# Nanobody substitutions against a putative zinc ribbon protein

A phenylalanine sits among methionines and glutamates in a helix near the N-terminus of the target, a putative zinc ribbon domain-containing protein from Methanococcoides. The binder is a nanobody. All structures and outcomes here are computed rather than measured, with each design judged at its modelled interface.

Target sequence: MDMKEFEGMVFCQSCGMPLGKDEDFGTNADGIKNDEYCLYCYQTGKFTQPDITLEEMIEQTSKAIDKEGVMSLEEAKELSQQNIPKLKRWK

Starting nanobody: QVQLQESGGGLVQAGGSLRLSCAASGYTLSKFAVGWYRQAPGKEREFVAAIDTGGNTYYADSVKGRFTISRDNAKNTVYLQMNSLKPEDTAVYYCAAFVESYRGLGYWGQGTQVTVSS

Predicted complex (target, then binder):
């Protein structure tokens, strides 16, 4: 990992994905980088999944972490349940 | 319940040493990158030191050579050894554990006060 990933850590306010490189950020309606959301969650000024519920986002993120093999699905779900509701999109 | 708890803070004279501990309960800390952050009154929280899941360590310039981060997976604990303490190191110290691929998802401790007197 790079030290910048720890210092000014910026992450998607929808799913928690880190925002380090310009290509990780989503885009506003005018095509300019959005500073709060990632490319998977936010494109051209709109959420890519506008009707997804909080619980569905928690489940989706948990499955992504589980697929990486870092922790069990149960552990990933606990982590996501603790964190996703605190992100700006879900307040 | 899943928790991350700091300990080892206190009052120390300039030039002294403290060792902070960051212990996890309810999950395996070795699966997470762990960072120490600090916040002095009226200031923004700043990065101090981190250790990733591969054991690589990272330090802010202001603490390099004085602070050492380490991980003891058997005790589910991360330590911050702070030597040659200065009054400028006075702050509340927080540990945080993050999933490396989803660093917006993690656990934060409640903080431990470190006060360095001149």

Numbering runs sequentially along each chain, with no antibody scheme. Each variant is made from, and compared with, the best design so far, called the parent.

## Variant 1

Q: What does R103L+G104A do in the binder's CDR3?

A: It comes out ahead in the prediction and becomes the parent. Arg103 formed a salt bridge with target Glu5. Leu103 gives that up but reaches target Phe11, as does Ala104, and both hydrogen-bond backbone to backbone with target Gly16. Binder Lys31 trades its salt bridge to target Glu75 for a hydrogen bond to the Gly69 backbone. Covering Phe11 with nonpolar groups may outweigh the lost charge pairs.

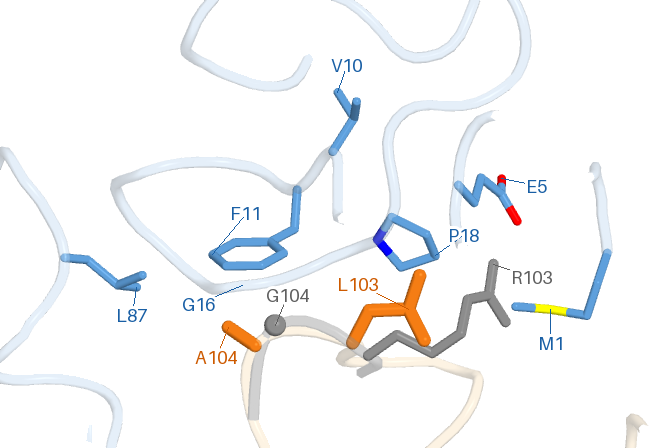
R103L+G104A near target Glu5, Phe11, Gly16 and Pro18, with old side chains gray, new ones orange and target residues blue. Here and below, any dashes link polar atoms that lie close in one sampled model; the text follows the consensus of the predictions, so the two can differ.

## Variant 2

Q: How does D52L+L105E fare?

A: It falls far behind in the prediction, with no reliable pose. In the parent, CDR2's Asp52 touches target Met1, and CDR3's Leu105 rests against target Leu79, Asn83 and Ile84. Burying a charge in that largely nonpolar patch is probably costly, though D52L may contribute.

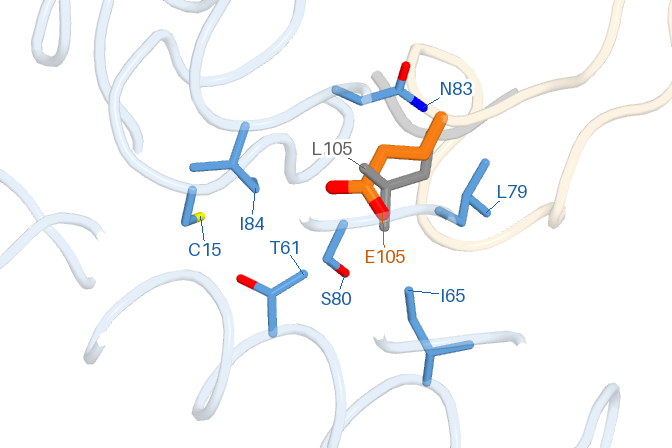
L105E with target Ile65, Leu79, Asn83 and Ile84.

## Variant 3

Q: What happens when F98M+Y102L replaces two CDR3 rings?

A: The pair is predicted to destabilize the complex. Met98 keeps target Met9 and adds Phe6, but Leu102 loses target Cys15 and Ala64 while picking up Met17. Leucine may be too small to span the surface that tyrosine covered.

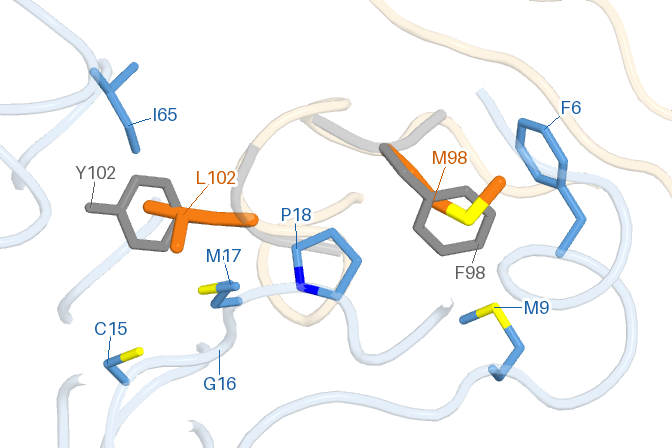
F98M+Y102L with target Phe6, Met9, Cys15, Met17 and Ile65.

## Variant 4

Q: What does Y102F+Y107I change in CDR3?

A: The prediction is about level, so the parent stays. Phe102 keeps the tyrosine's target partners and adds Met17, while Ile107 meets target Leu79 as Tyr107 did. The hydroxyl at 102 and the ring at 107 seem dispensable, unless their effects cancel.

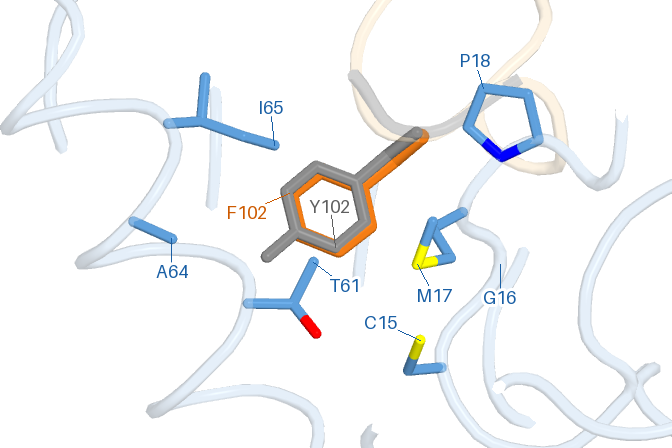
Y102F with target Cys15, Met17, Thr61, Ala64 and Ile65.

## Variant 5

Q: How does the complex respond to A104Q+L105Y?

A: It is predicted to be greatly destabilized, and the binder cannot be placed with confidence. The parent's Ala104 lies against target Phe11 and Gly16, with Leu105 beside target Leu79 and Ile84. Enlarging both CDR3 residues may crowd a close fit.

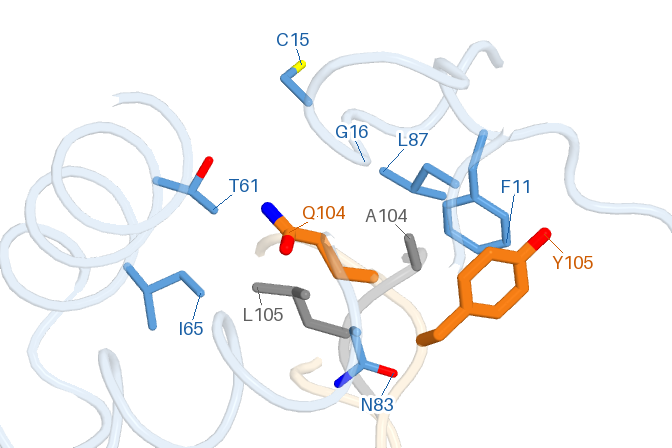
A104Q+L105Y with target Phe11, Gly16, Ile65 and Asn83.

## Variant 6

Q: Where does G106P+Y107F leave the design?

A: Far behind in the prediction, without a trustworthy pose. The parent's Gly106 only grazes target Leu79 and Asn83, and Tyr107 leans on Leu79. Since isoleucine seemed acceptable at 107, proline is the likelier cause: it restricts the CDR3 backbone and removes an amide hydrogen.

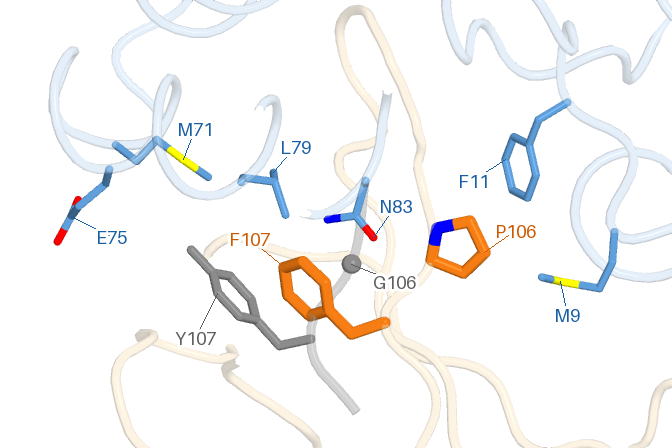
G106P+Y107F with target Leu79 and Asn83.

## Variant 7

Q: What is the effect of G106A?

A: This substitution is predicted to stabilize the complex and is carried forward. Like glycine, Ala106 hardly touches target Leu79 and Asn83, although framework Trp108 now meets target Met9. Alanine may steady CDR3 without the severe constraint of proline.

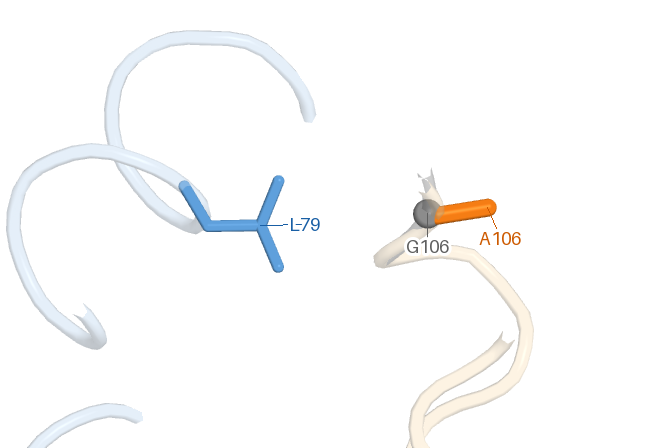
G106A beside target Leu79.

## Variant 8

Q: What follows from F32L+Y59F, in CDR1 and CDR2?

A: The variant comes out ahead in the prediction and is the new parent. Phe32 lay against target Val70 and Met71, which Leu32 merely brushes, and position 59 stays almost clear of target Met3. Binder Phe98 gains target Phe6, while Leu103 loses target Met1. These contacts do not clearly explain the gain.

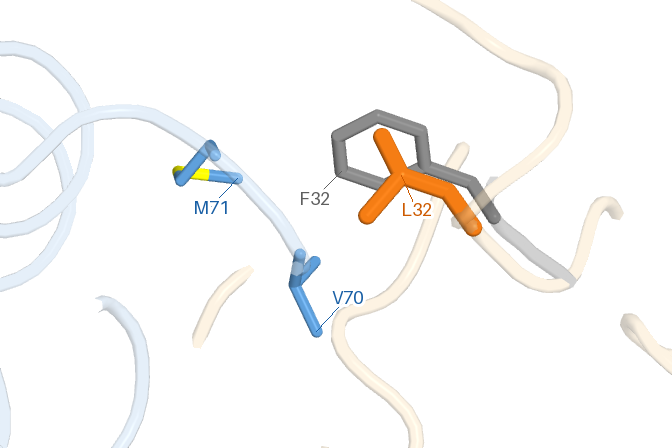
F32L beside target Val70 and Met71.

## Variant 9

Q: How does A50L+D52P play out in CDR2?

A: It is predicted to stabilize the complex, and both substitutions are kept. Leu50 takes over alanine's contact with target Phe6, while Pro52 largely withdraws from target Met1. Binder Leu103 gains Phe6 as Phe47 loses it, and binder Tyr58 lets go of Met1, hydrogen bond included. A larger aliphatic side chain may enclose Phe6 better, though proline could also help by stiffening the loop.

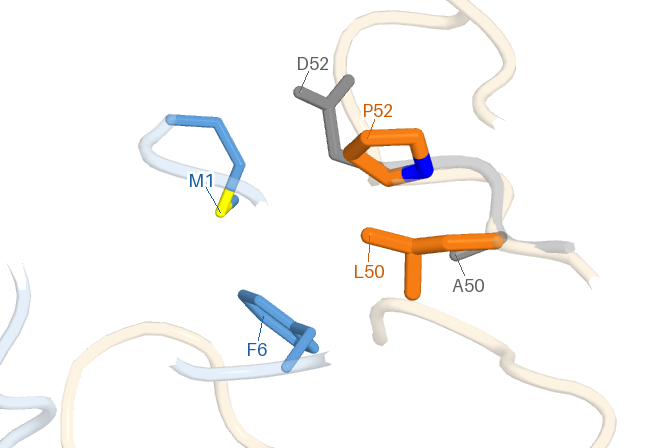
A50L+D52P with target Met1 and Phe6.

## Variant 10

Q: What does L50I+L105Y do?

A: It lands far behind in the prediction. Ile50 still meets target Phe6. Tyr105 hydrogen-bonds to target Thr61 and Ser80 and reaches Ile65, but loses Asn83. Both variants with this tyrosine fare badly, which suggests that it is too bulky despite its new bonds. Neither tests it alone.

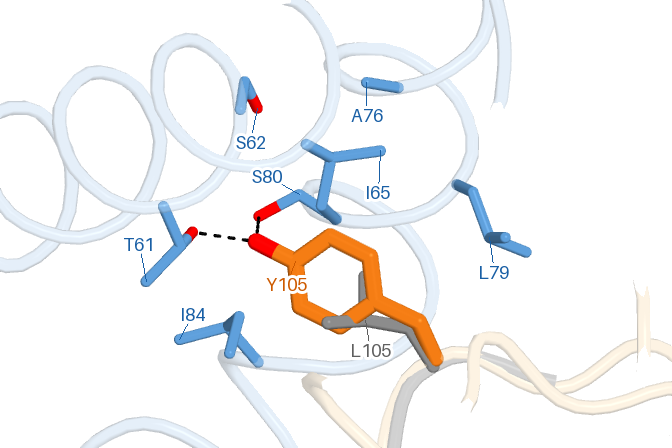
L105Y with target Thr61, Ile65, Leu79, Ser80 and Ile84.

## Variant 11

Q: What comes of Y27R+L32H in CDR1?

A: The variant comes out behind in the prediction. Tyr27 scarcely reached target Glu75, whereas Arg27 forms a salt bridge with it, touches target Met71 and hydrogen-bonds to the Val70 backbone. His32, like leucine, only skims Val70 and Met71. The contacts leave the loss unexplained, though polar bonds at an interface edge often gain little against water.

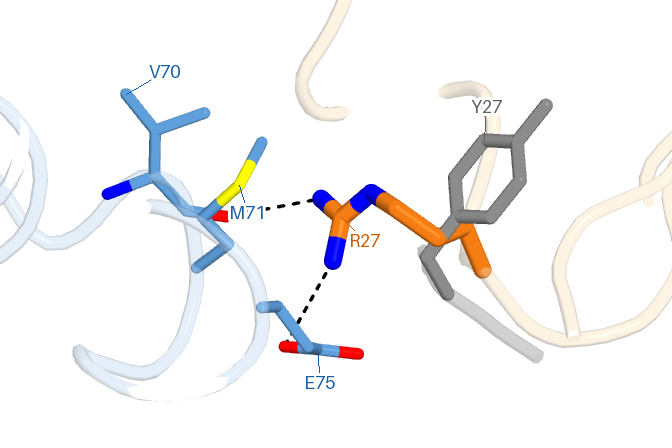
Y27R with target Val70, Met71 and Glu75.

## Variant 12

Q: What if L103R+A106G restores two starting residues?

A: The pair is predicted to destabilize the complex greatly. Arg103 keeps target Pro18 and adds Met9, but loses Glu5, Phe6, Phe11 and the Gly16 hydrogen bond. Its original salt bridge does not return. Gly106 remains marginal to the interface, yet undoes an earlier gain, so both reversions probably matter.

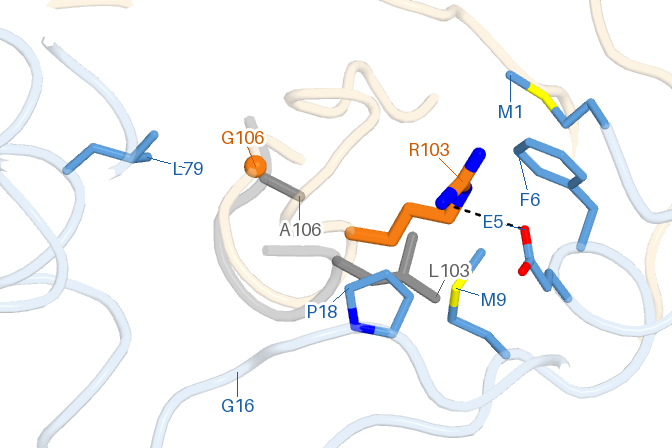
L103R+A106G with target Glu5, Phe6, Met9, Gly16, Pro18 and Leu79.

## Variant 13

Q: How does F98Y+E100Y perform in CDR3?

A: The prediction puts it far behind and yields no dependable pose. The parent's Phe98 sits against target Phe6 and Met9, and Glu100 against target Met1. A hydroxyl may be unwelcome in the nonpolar contact at 98, or a ring may not fit at 100.

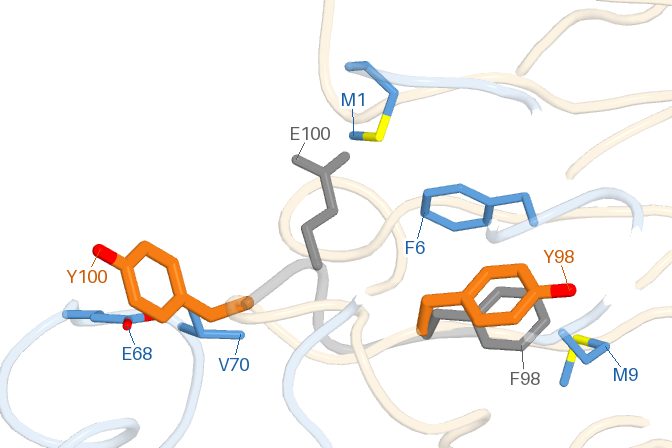
F98Y+E100Y laid onto the parent's pose, with target Met1, Phe6 and Met9.

## Variant 14

Q: What is the result of F98I+Y102G?

A: A large predicted destabilization, with the pose left uncertain. Glycine removes the ring that covered target Cys15, Thr61, Ala64 and Ile65, and may loosen CDR3. Branched Ile98 may also fit target Phe6 and Met9 less well than phenylalanine.

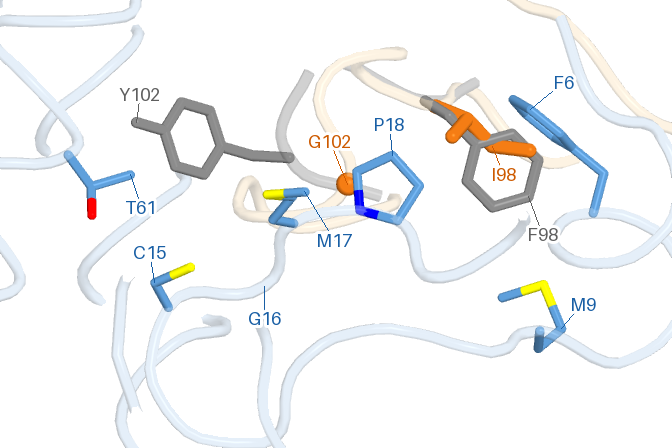
F98I+Y102G laid onto the parent's pose, with target Phe6, Met9, Cys15 and Thr61.

## Variant 15

Q: How does K31N+L103D compare with the parent?

A: It comes out far behind in the prediction. In CDR1, Asn31 hydrogen-bonds to the backbone of target Val70, where lysine used Gly69. Asp103 retains target Phe11, Pro18 and the Gly16 bond but loses Glu5 and Phe6. A carboxylate among nonpolar residues, near a glutamate, is the likelier problem.

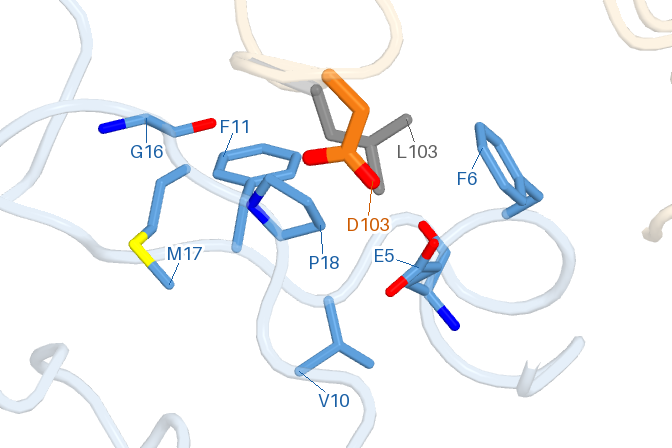
L103D with target Glu5, Phe6, Phe11, Gly16 and Pro18.

## Variant 16

Q: What does V99I do in CDR3?

A: It is predicted to destabilize the complex. Val99 touches target Ile65, and Ile99 extends to Met71 and Leu79 as well. Added contact does not account for a loss, but the extra carbon may strain a snug fit.

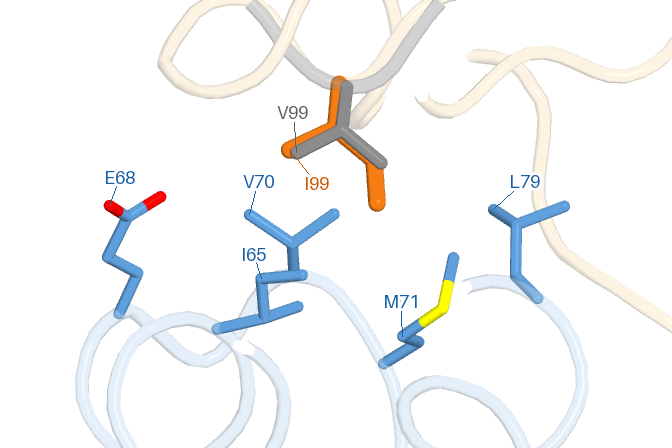
V99I with target Ile65, Met71 and Leu79.

## The resulting design

The best design is variant 9, which carries F32L+A50L+D52P+Y59F+R103L+G104A+G106A. It comes out far ahead of the start in the prediction, with a confidently modelled interface.

Final nanobody: QVQLQESGGGLVQAGGSLRLSCAASGYTLSKLAVGWYRQAPGKEREFVALIPTGGNTYFADSVKGRFTISRDNAKNTVYLQMNSLKPEDTAVYYCAAFVESYLALAYWGQGTQVTVSS

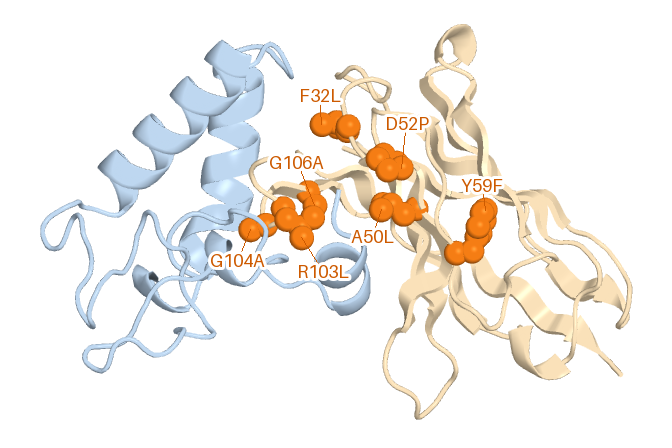
The final complex, with the target pale blue, the binder pale orange and side chains that differ from the start as orange spheres.

## What this target wants

The predictions favor nonpolar cover for target Phe6, Met9 and Phe11. Binder Ala33, Leu50, Phe98 and Leu103 surround Phe6, while Tyr37 hydrogen-bonds to its backbone. Leucine at 103 and alanine at 104 cover Phe11, and their backbones bond to target Gly16.

Along the target's later helices, the models favor an aromatic ring at binder position 102, valine at 99 and leucine at 105, with Ser101 hydrogen-bonding to target Glu68. Alanine is preferred to glycine at 106.

The predictions argue against charge at 103 or 105, more bulk at 99, 104 or 105, a smaller residue at 102, proline at 106 and replacing Phe98. Most of these warnings come from paired substitutions and remain inferences. Extra contacts or polar bonds do not by themselves ensure stronger predicted binding.